# Side-chain swaps in a minibinder for TonB

Target, the energy transducer TonB from Erythrobacteraceae: MKKLVSIAIVSAVLAAPLAAQDPGRGQPIIVQTDPSTFVSSLSHELDRQLRRVSYPGGFQQSGVVKVRFVANGHGRAEQVTLFEESGSHSMDRAALRAVHRLDRLGSNARTQMGGQDVLLSIVFATSEREAERLARRTSEENAALIASGKLEPQVLAVTMVPSARG

Starting minibinder: MKLRIINIIDLGDGLRDIQAADEELKNTLEIKIRKDENGKYYMYFPLRTPKKPYIKQRIKFLEKEPTDEEIEKVIKEAEEIIKNL

The two are predicted to dock like this:
């Protein structure tokens, strides 16, 4: 029997106000970005790095760590900061170490032009059901940040559920 | 008008929700990649616009995870639909 992972992601979105505007008007060349390739590389590399920094036995509770970084043109994350704590010090530390260790990120047009700004939300959960619930809630929070202009328009918001569960 | 990917959920196993919107956030495309009970991938893409708050979504069954080219094609098709409204 197969699990159907449904996120009833409400597109709930976006009667969005005009948001605080990105000053980046007049970008000279927009190569069509392929964020799916970038996101797949991020997912794979995040899993790899979390496996290297995770403690035996995983985490005792669920949580979400939000990390802000810039993916450069050399496959690495720069300017890594903790955007939102999970409530678990060890969870936050593992997430930050994993992001600092990323070294094989895929490229897109923005990484080649100055860096892809990313808000990465990492969902650590004790079950698949909890992971889906937290991922959905987190995506809604991030969509609200976008809609209210609290997250700059050039930032790519990504919510991930790593395979290496705590 | 261009739709830019702004928000992504990656649930693993190729399951993703991809949200694309224009700069003013008035037109929104969601691409939802799911598996059915037999493990077969499919995706559907609701599009919302100010003129038509619902445009018929299309379900496309796939042999494997959709490629970046397939996702880009869905975005371009949505841009053409909006252009012709």
């Amino acid at each position: 029997m197969k699990k159907l992972v449904s996120i009833a992601i409400v597109s709930a979105v976006l009667a969005a106000p005009l948001a605080a505007q990105d000053p980046g008007r007049g970008q000279p060349i927009i190569v069509q970005t392929d964020p799916s390739t970038f996101v797949s590389s991020l997912s794979h590399e995040l899993d790899r790095q979390l496996r290297r920094v995770s403690y035996p036995g995983g985490f005792q509770q669920s949580g979400v760590v939000k990390v802000r970084f810039v993916a450069n043109g050399h496959g690495r994350a720069e300017q890594v900061t903790l955007f939102e704590e999970s409530g678990s010090h060890s969870m936050d530390r593992a997430a930050l170490r994993a992001v600092h260790r990323l070294d094989r990120l895929g490229s897109n047009a923005r990484t080649q032009m100055g860096g892809q700004d990313v808000l990465l939300s990492i969902v650590f959960a004790t079950s698949e059901r909890e992971a889906e619930r937290l991922a959905r809630r987190t995506s809604e929070e991030n969509a609200a940040l976008i809609a209210s202009g609290k997250l700059e328009p050039q930032v790519l918001a990504v919510t991930m559920v790593p395979s290496a569960r705590g | 008008m261009k739709l830019r990917i702004i928000n992504i959920i990656d649930l693993g196993d190729g399951l993703r929700d991809i949200q694309a919107a224009d700069e003013e956030l008035k037109n929104t495309l969601e691409i939802k990649i799911r598996k059915d009970e037999n493990g077969k991938y499919y995706m559907y893409f609701p599009l919302r616009t100010p003129k038509k708050p619902y445009i018929k979504q299309r379900i496309k069954f796939l042999e494997k995870e959709p490629t970046d080219e397939e996702i880009e094609k869905v975005i371009k098709e949505a841009e053409e639909i909006i252009k012709n409204l």

The site centres on a TonB strand, Leu156 to Val161, which pairs with the binder's first strand. Helical stretches of TonB, around Pro35 to Ser43 and Glu132 to Ala147, flank it. Every structure and binding outcome here is computed, with no measured affinity behind it. Each trial is compared with the template, the best design so far.

## Trial 1: Arg48 to Trp

What does tryptophan do in this binder loop?

Prediction: The variant is predicted to bind more weakly. Neither side chain keeps a contact with TonB. The binder repositions and its Asp68 stops resting against target Asp34, so the effect is probably indirect.

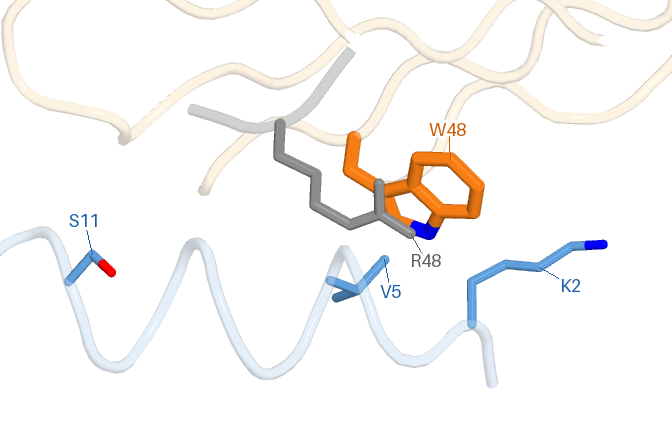
Arg48 to Trp near target Lys2, Val5 and Ser11, with the old side chain gray, the new one orange and target residues blue. Here and below, any dashes link polar atoms that lie close in one sampled model; only those that persist from model to model count as bonds in the text.

## Trial 2: Asp17 to Ile, Lys35 to Arg

How do these swaps in the binder's second and third strands fare?

Prediction: Weaker binding is expected. Ile17 reaches target Ile7, where aspartate had no lasting partner, while position 35 has none before or after. The contacts do not explain the loss, and neither swap is isolated.

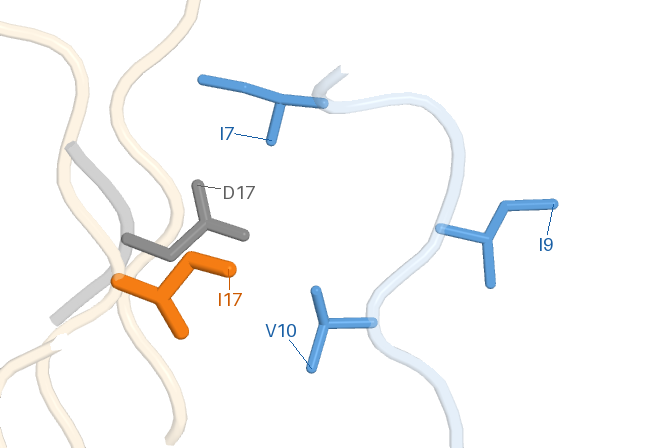
Asp17 to Ile, with target Ile7, Ile9 and Val10.

## Trial 3: Asp17 to Glu

What if the same acid grows by one carbon?

Prediction: This design is predicted to bind more tightly and becomes the template. The binder adjusts its placement, and Glu17 forms a salt bridge with target Arg136. The extra length plausibly brings a polar group within reach of the arginine.

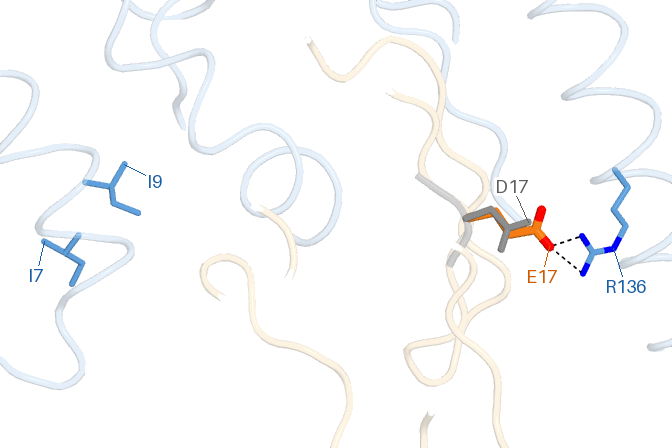
Asp17 to Glu, with target Ile7, Ile9 and Arg136.

## Trial 4: Asn7 to Glu, Ile8 to Glu

What follows from two acids in the binder's first strand?

Prediction: Binding is predicted to be far weaker, and the binder cannot be placed reliably. In the template, Asn7 hydrogen-bonds to target Ser139 and touches Ala157, while Ile8 lies against target Val39. Burying charges here is probably costly, though this trial cannot apportion blame.

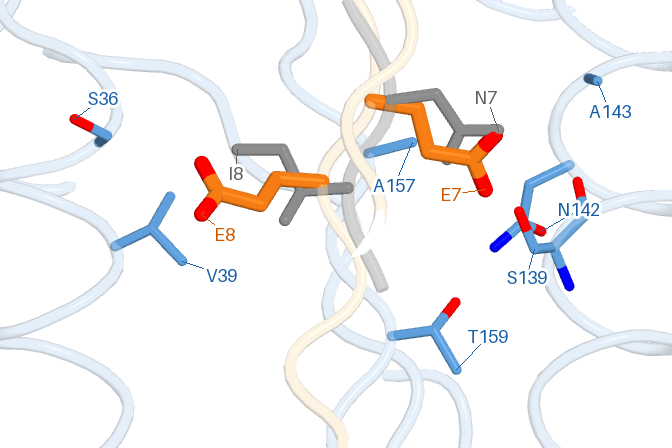
Asn7 to Glu and Ile8 to Glu, overlaid on the earlier pose, with target Val39, Ser139 and Ala157.

## Trial 5: Ile5 to Met, Asp10 to Thr

How does the first strand take these two swaps?

Prediction: Computed binding is about the same. Met5 keeps isoleucine's contact with target Pro35 and adds Ser36. Thr10 gives up the hydrogen bond to target Ser43 but retains backbone bonds to Thr159 and Val161. Binder Asn7 and Asp68 also lose contacts, so gains and losses may cancel.

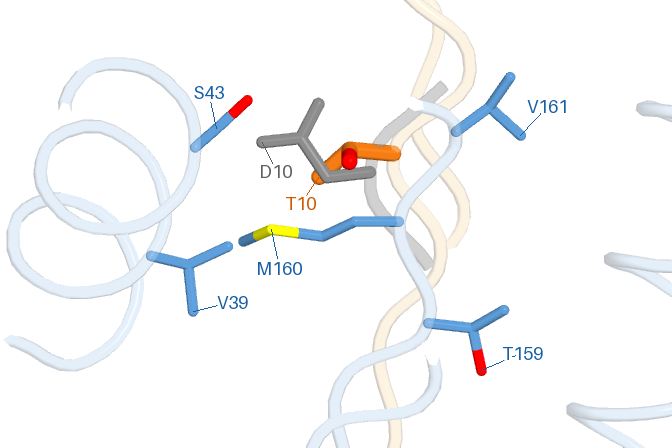
Asp10 to Thr, with target Ser43, Thr159 and Val161.

## Trial 6: Glu72 to Gln

What comes of removing this charge from the binder's helix?

Prediction: Predicted binding hardly changes. Glutamate only grazes target Thr33 and Asp34, whereas glutamine leans against Asp34 and hydrogen-bonds to it as the binder moves. An amide suits an acidic neighbour, but this bond apparently adds little.

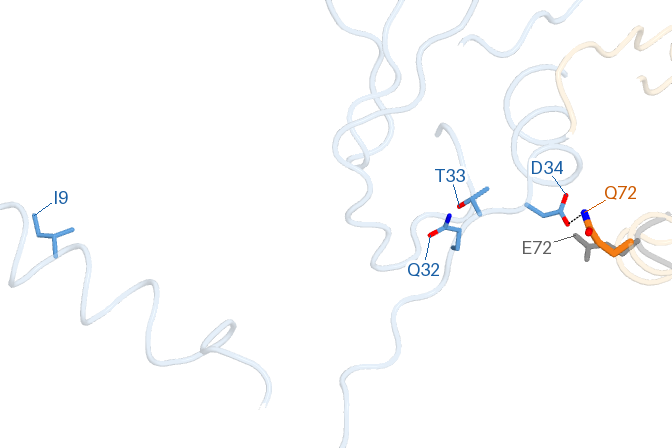
Glu72 to Gln, with target Thr33 and Asp34.

## Trial 7: Ile8 to Glu

What does this swap do alone?

Prediction: The variant is predicted to bind far more weakly. The binder shifts, yet Glu8 still touches target Val39 and keeps backbone bonds to Ala157 and Thr159. The likely cost is stripping water from a carboxylate beside a nonpolar valine.

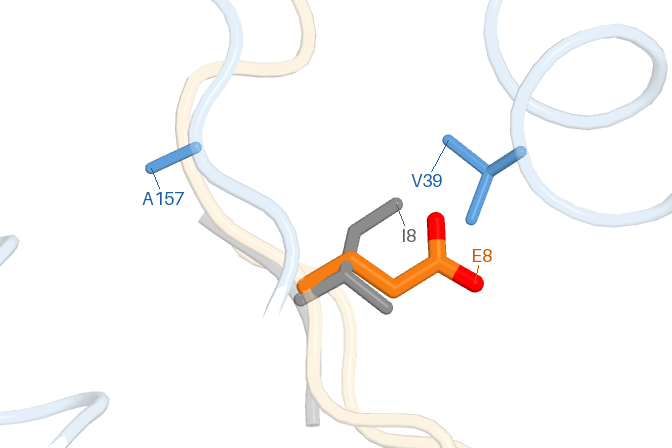
Ile8 to Glu, with the old binder overlaid on the new pose, beside target Val39 and Ala157.

## Trial 8: Glu17 to Ala

What happens when this side chain shrinks to a methyl group?

Prediction: A large drop in binding is expected. The salt bridge to target Arg136 disappears, and alanine merely brushes target Ile9. The binder also moves, bringing its Arg4 near target Arg110. Lost reach and this repulsion may both contribute.

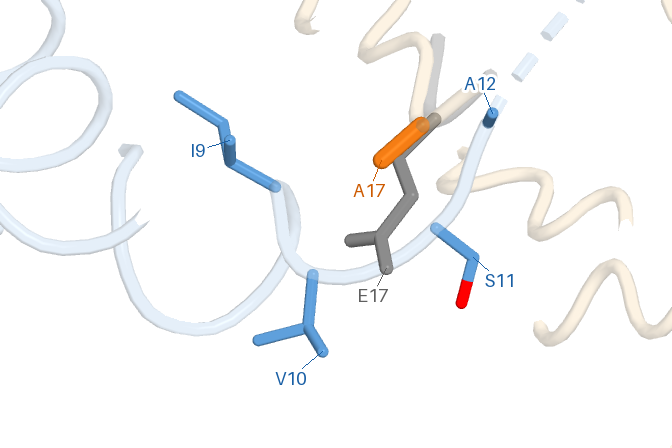
Glu17 to Ala, with the old binder overlaid on the new pose, beside target Ile9 and Val10.

## Trial 9: Ile9 to Leu, Glu72 to Asn

How do a strand swap and a helix swap fare together?

Prediction: The pair is predicted to bind more tightly and is carried forward. In an altered pose, Leu9 keeps isoleucine's contacts with target Arg136 and Ser139 and adds Ala135 and Thr159. Asn72 settles against target Asp34, which glutamate only skimmed. Leucine's shape may fit better, but neither swap can take sole credit.

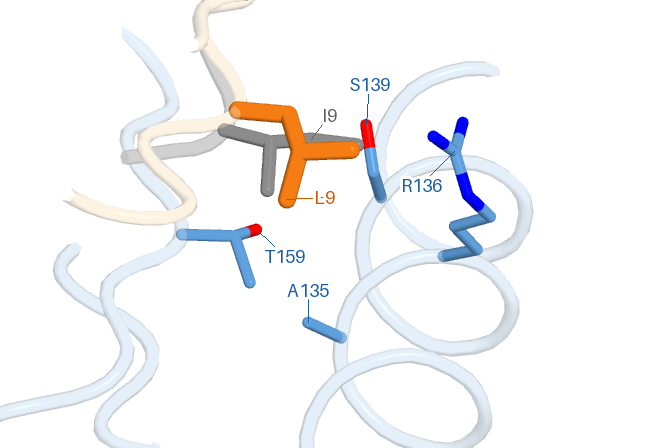
Ile9 to Leu, with target Ala135, Arg136, Ser139 and Thr159.

## Trial 10: Glu17 to Gln

What if position 17 keeps its length without its charge?

Prediction: Modelled binding stays about level. The salt bridge gives way to a faint contact with target Arg136, while binder Asn72 and Asp68 gain hydrogen bonds to target Asp34 and Thr37. These may compensate, or a long polar side chain may matter more than the charge.

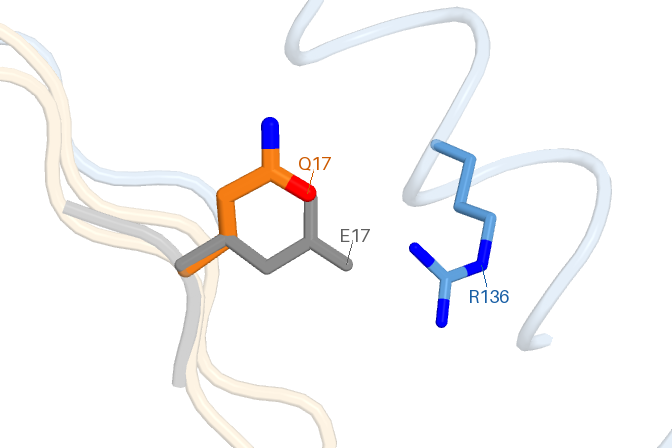
Glu17 to Gln, with target Arg136.

## Trial 11: Asn7 to Thr

How does a shorter, branched polar residue fare in the first strand?

Prediction: This variant is predicted to bind more weakly. Asparagine hydrogen-bonds to both the side chain and backbone of target Ser139. Threonine makes neither bond and sits against target Ala143 and Ala157 as the binder shifts. That nonpolar contact seems a poor substitute.

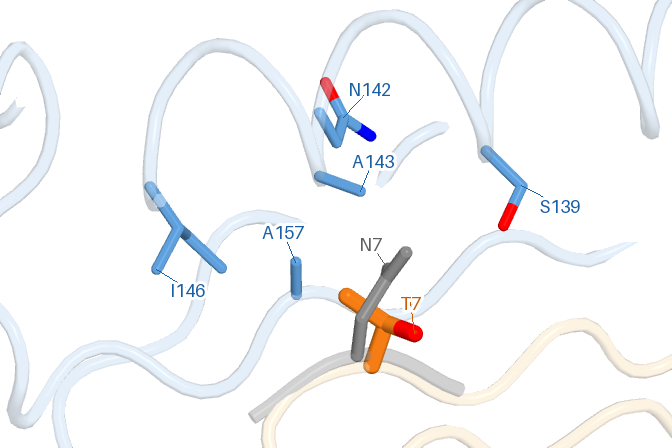
Asn7 to Thr, with target Ser139, Ala143 and Ala157.

## Trial 12: Leu15 to Val

What does a smaller hydrophobic residue do in the second strand?

Prediction: Tighter binding is predicted, and Val15 joins the template. Neither residue has a steady TonB partner. Binder Asp68 regains a hydrogen bond to the backbone of target Thr37, but binder Arg34 approaches the similarly charged target Arg136. The contacts give no clear explanation, though valine's preference for strands may help.

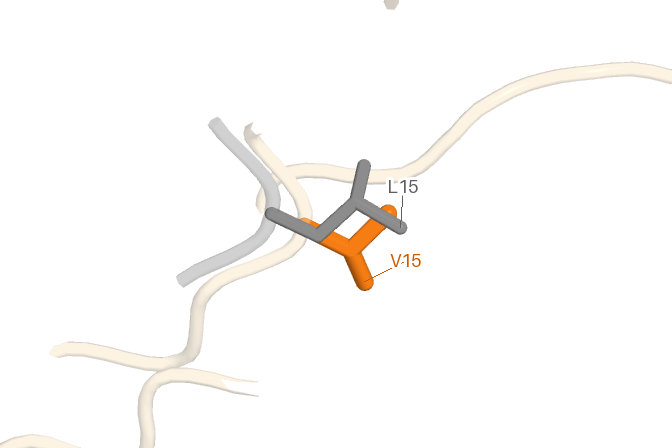
Leu15 to Val, with no target residue near enough to draw.

## Trial 13: Leu9 to Ala, Arg34 to Gln

What results from trimming the first strand and neutralising a charge in the third?

Prediction: The design is expected to bind more weakly. Ala9 loses target Ala135 and Arg136 and scarcely reaches Ser139 and Thr159. The binder moves, and its Ile8 leaves target Leu156. Gln34 removes the like charge beside Arg136, but lost packing probably outweighs any relief; the swaps are not separated.

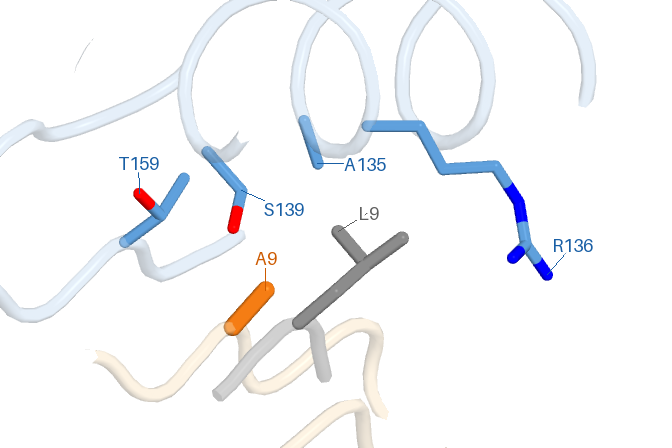
Leu9 to Ala, with target Ala135, Arg136, Ser139 and Thr159.

## Trial 14: Asn7 to Glu

What does an acid at position 7 do alone?

Prediction: Predicted binding falls sharply. Glu7 still hydrogen-bonds to the side chain of target Ser139 and touches Ala157, but loses the bond to Ser139's backbone. Unlike an amide, a carboxylate cannot donate to a carbonyl, and its charge may be poorly accommodated. Binder Ile8 also slips off target Leu156.

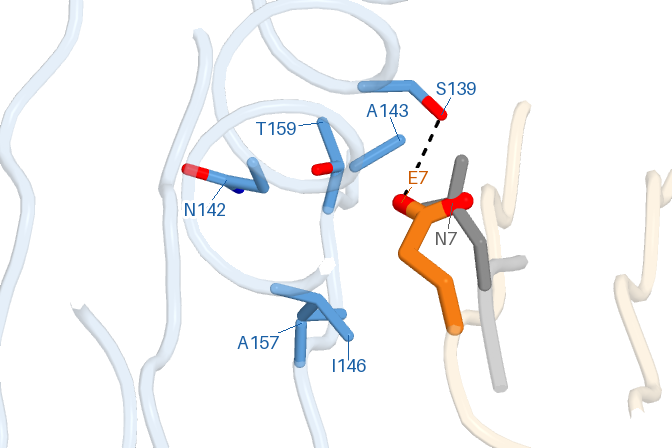
Asn7 to Glu, with target Ser139, Ala143 and Ala157.

## Trial 15: Ile8 to Ser

How does a small, neutral residue fare here?

Prediction: Computed binding is roughly unchanged. Serine keeps the backbone bonds but loses target Val39 and Leu156. As the binder resettles, its Ile5 takes up both contacts, although Asp68 loses its hydrogen bonds to target Thr37. A neighbour can apparently cover for the missing bulk.

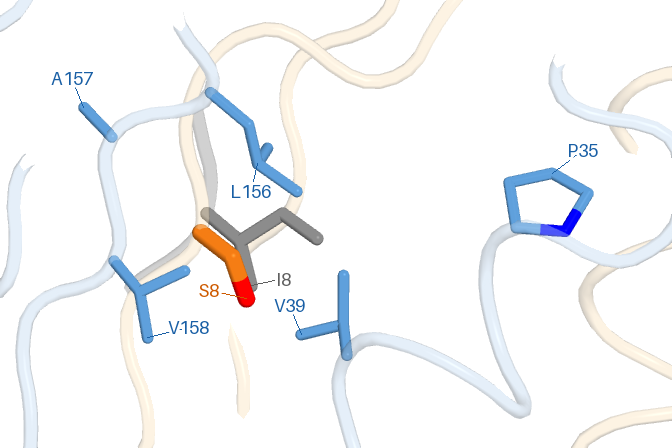
Ile8 to Ser, with target Pro35, Val39 and Leu156.

## Trial 16: Ile8 to Glu

How does the current template respond to this swap?

Prediction: It is predicted to bind far more weakly, with no dependable placement on TonB. The template's Ile8 nestles against target Val39 and Leu156. Since serine is tolerated, glutamate's charge and length are likelier causes than the missing isoleucine.

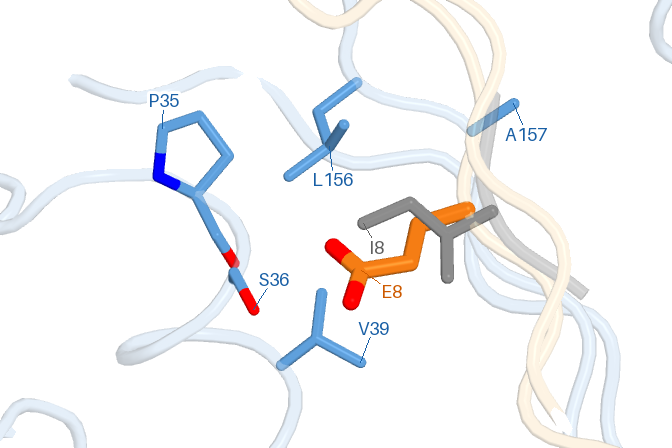
Ile8 to Glu, overlaid on the earlier pose, with target Val39, Leu156 and Ala157.

## The final design

The best design comes from trial 12 and carries Ile9 to Leu, Leu15 to Val, Asp17 to Glu and Glu72 to Asn. It is predicted to bind far more tightly than the start, with a confidently modelled interface.

Final sequence: MKLRIINILDLGDGVREIQAADEELKNTLEIKIRKDENGKYYMYFPLRTPKKPYIKQRIKFLEKEPTDEEINKVIKEAEEIIKNL

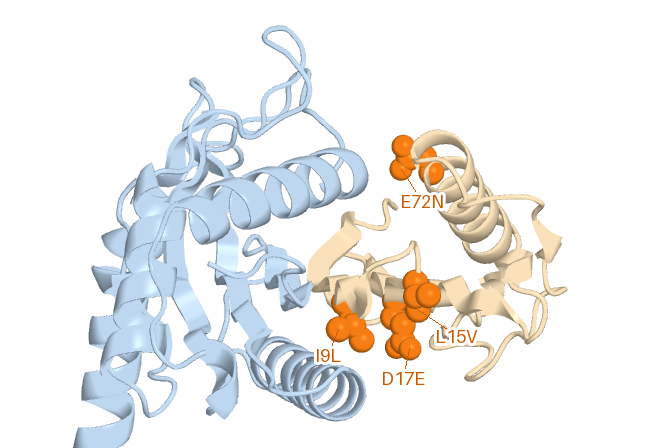
The final complex, with TonB pale blue, the binder pale orange and the changed side chains as orange spheres.

## What TonB wants from a binder

The predictions favor a binder strand whose positions 6, 8 and 10 pair by backbone with target Ala157 and Thr159. Along it, they favor asparagine at 7 to hydrogen-bond with target Ser139, and an uncharged residue at 8 beside target Val39 and Leu156. Leucine at 9 appears to suit the patch between target Ala135 and Thr159, though it is never tested alone.

Binder position 17 does best with a long polar side chain, glutamate or glutamine, facing target Arg136. Valine is favored at 15, away from the interface. Binder Ile6 and Leu25 against target Ile146, and Arg16 and Asp68 bonded to target Ser36, support the modelled interface but are untested.

Above all, the predictions argue against glutamate at binder position 7 or 8 and alanine at 17. They also disfavor threonine at 7 and tryptophan at 48.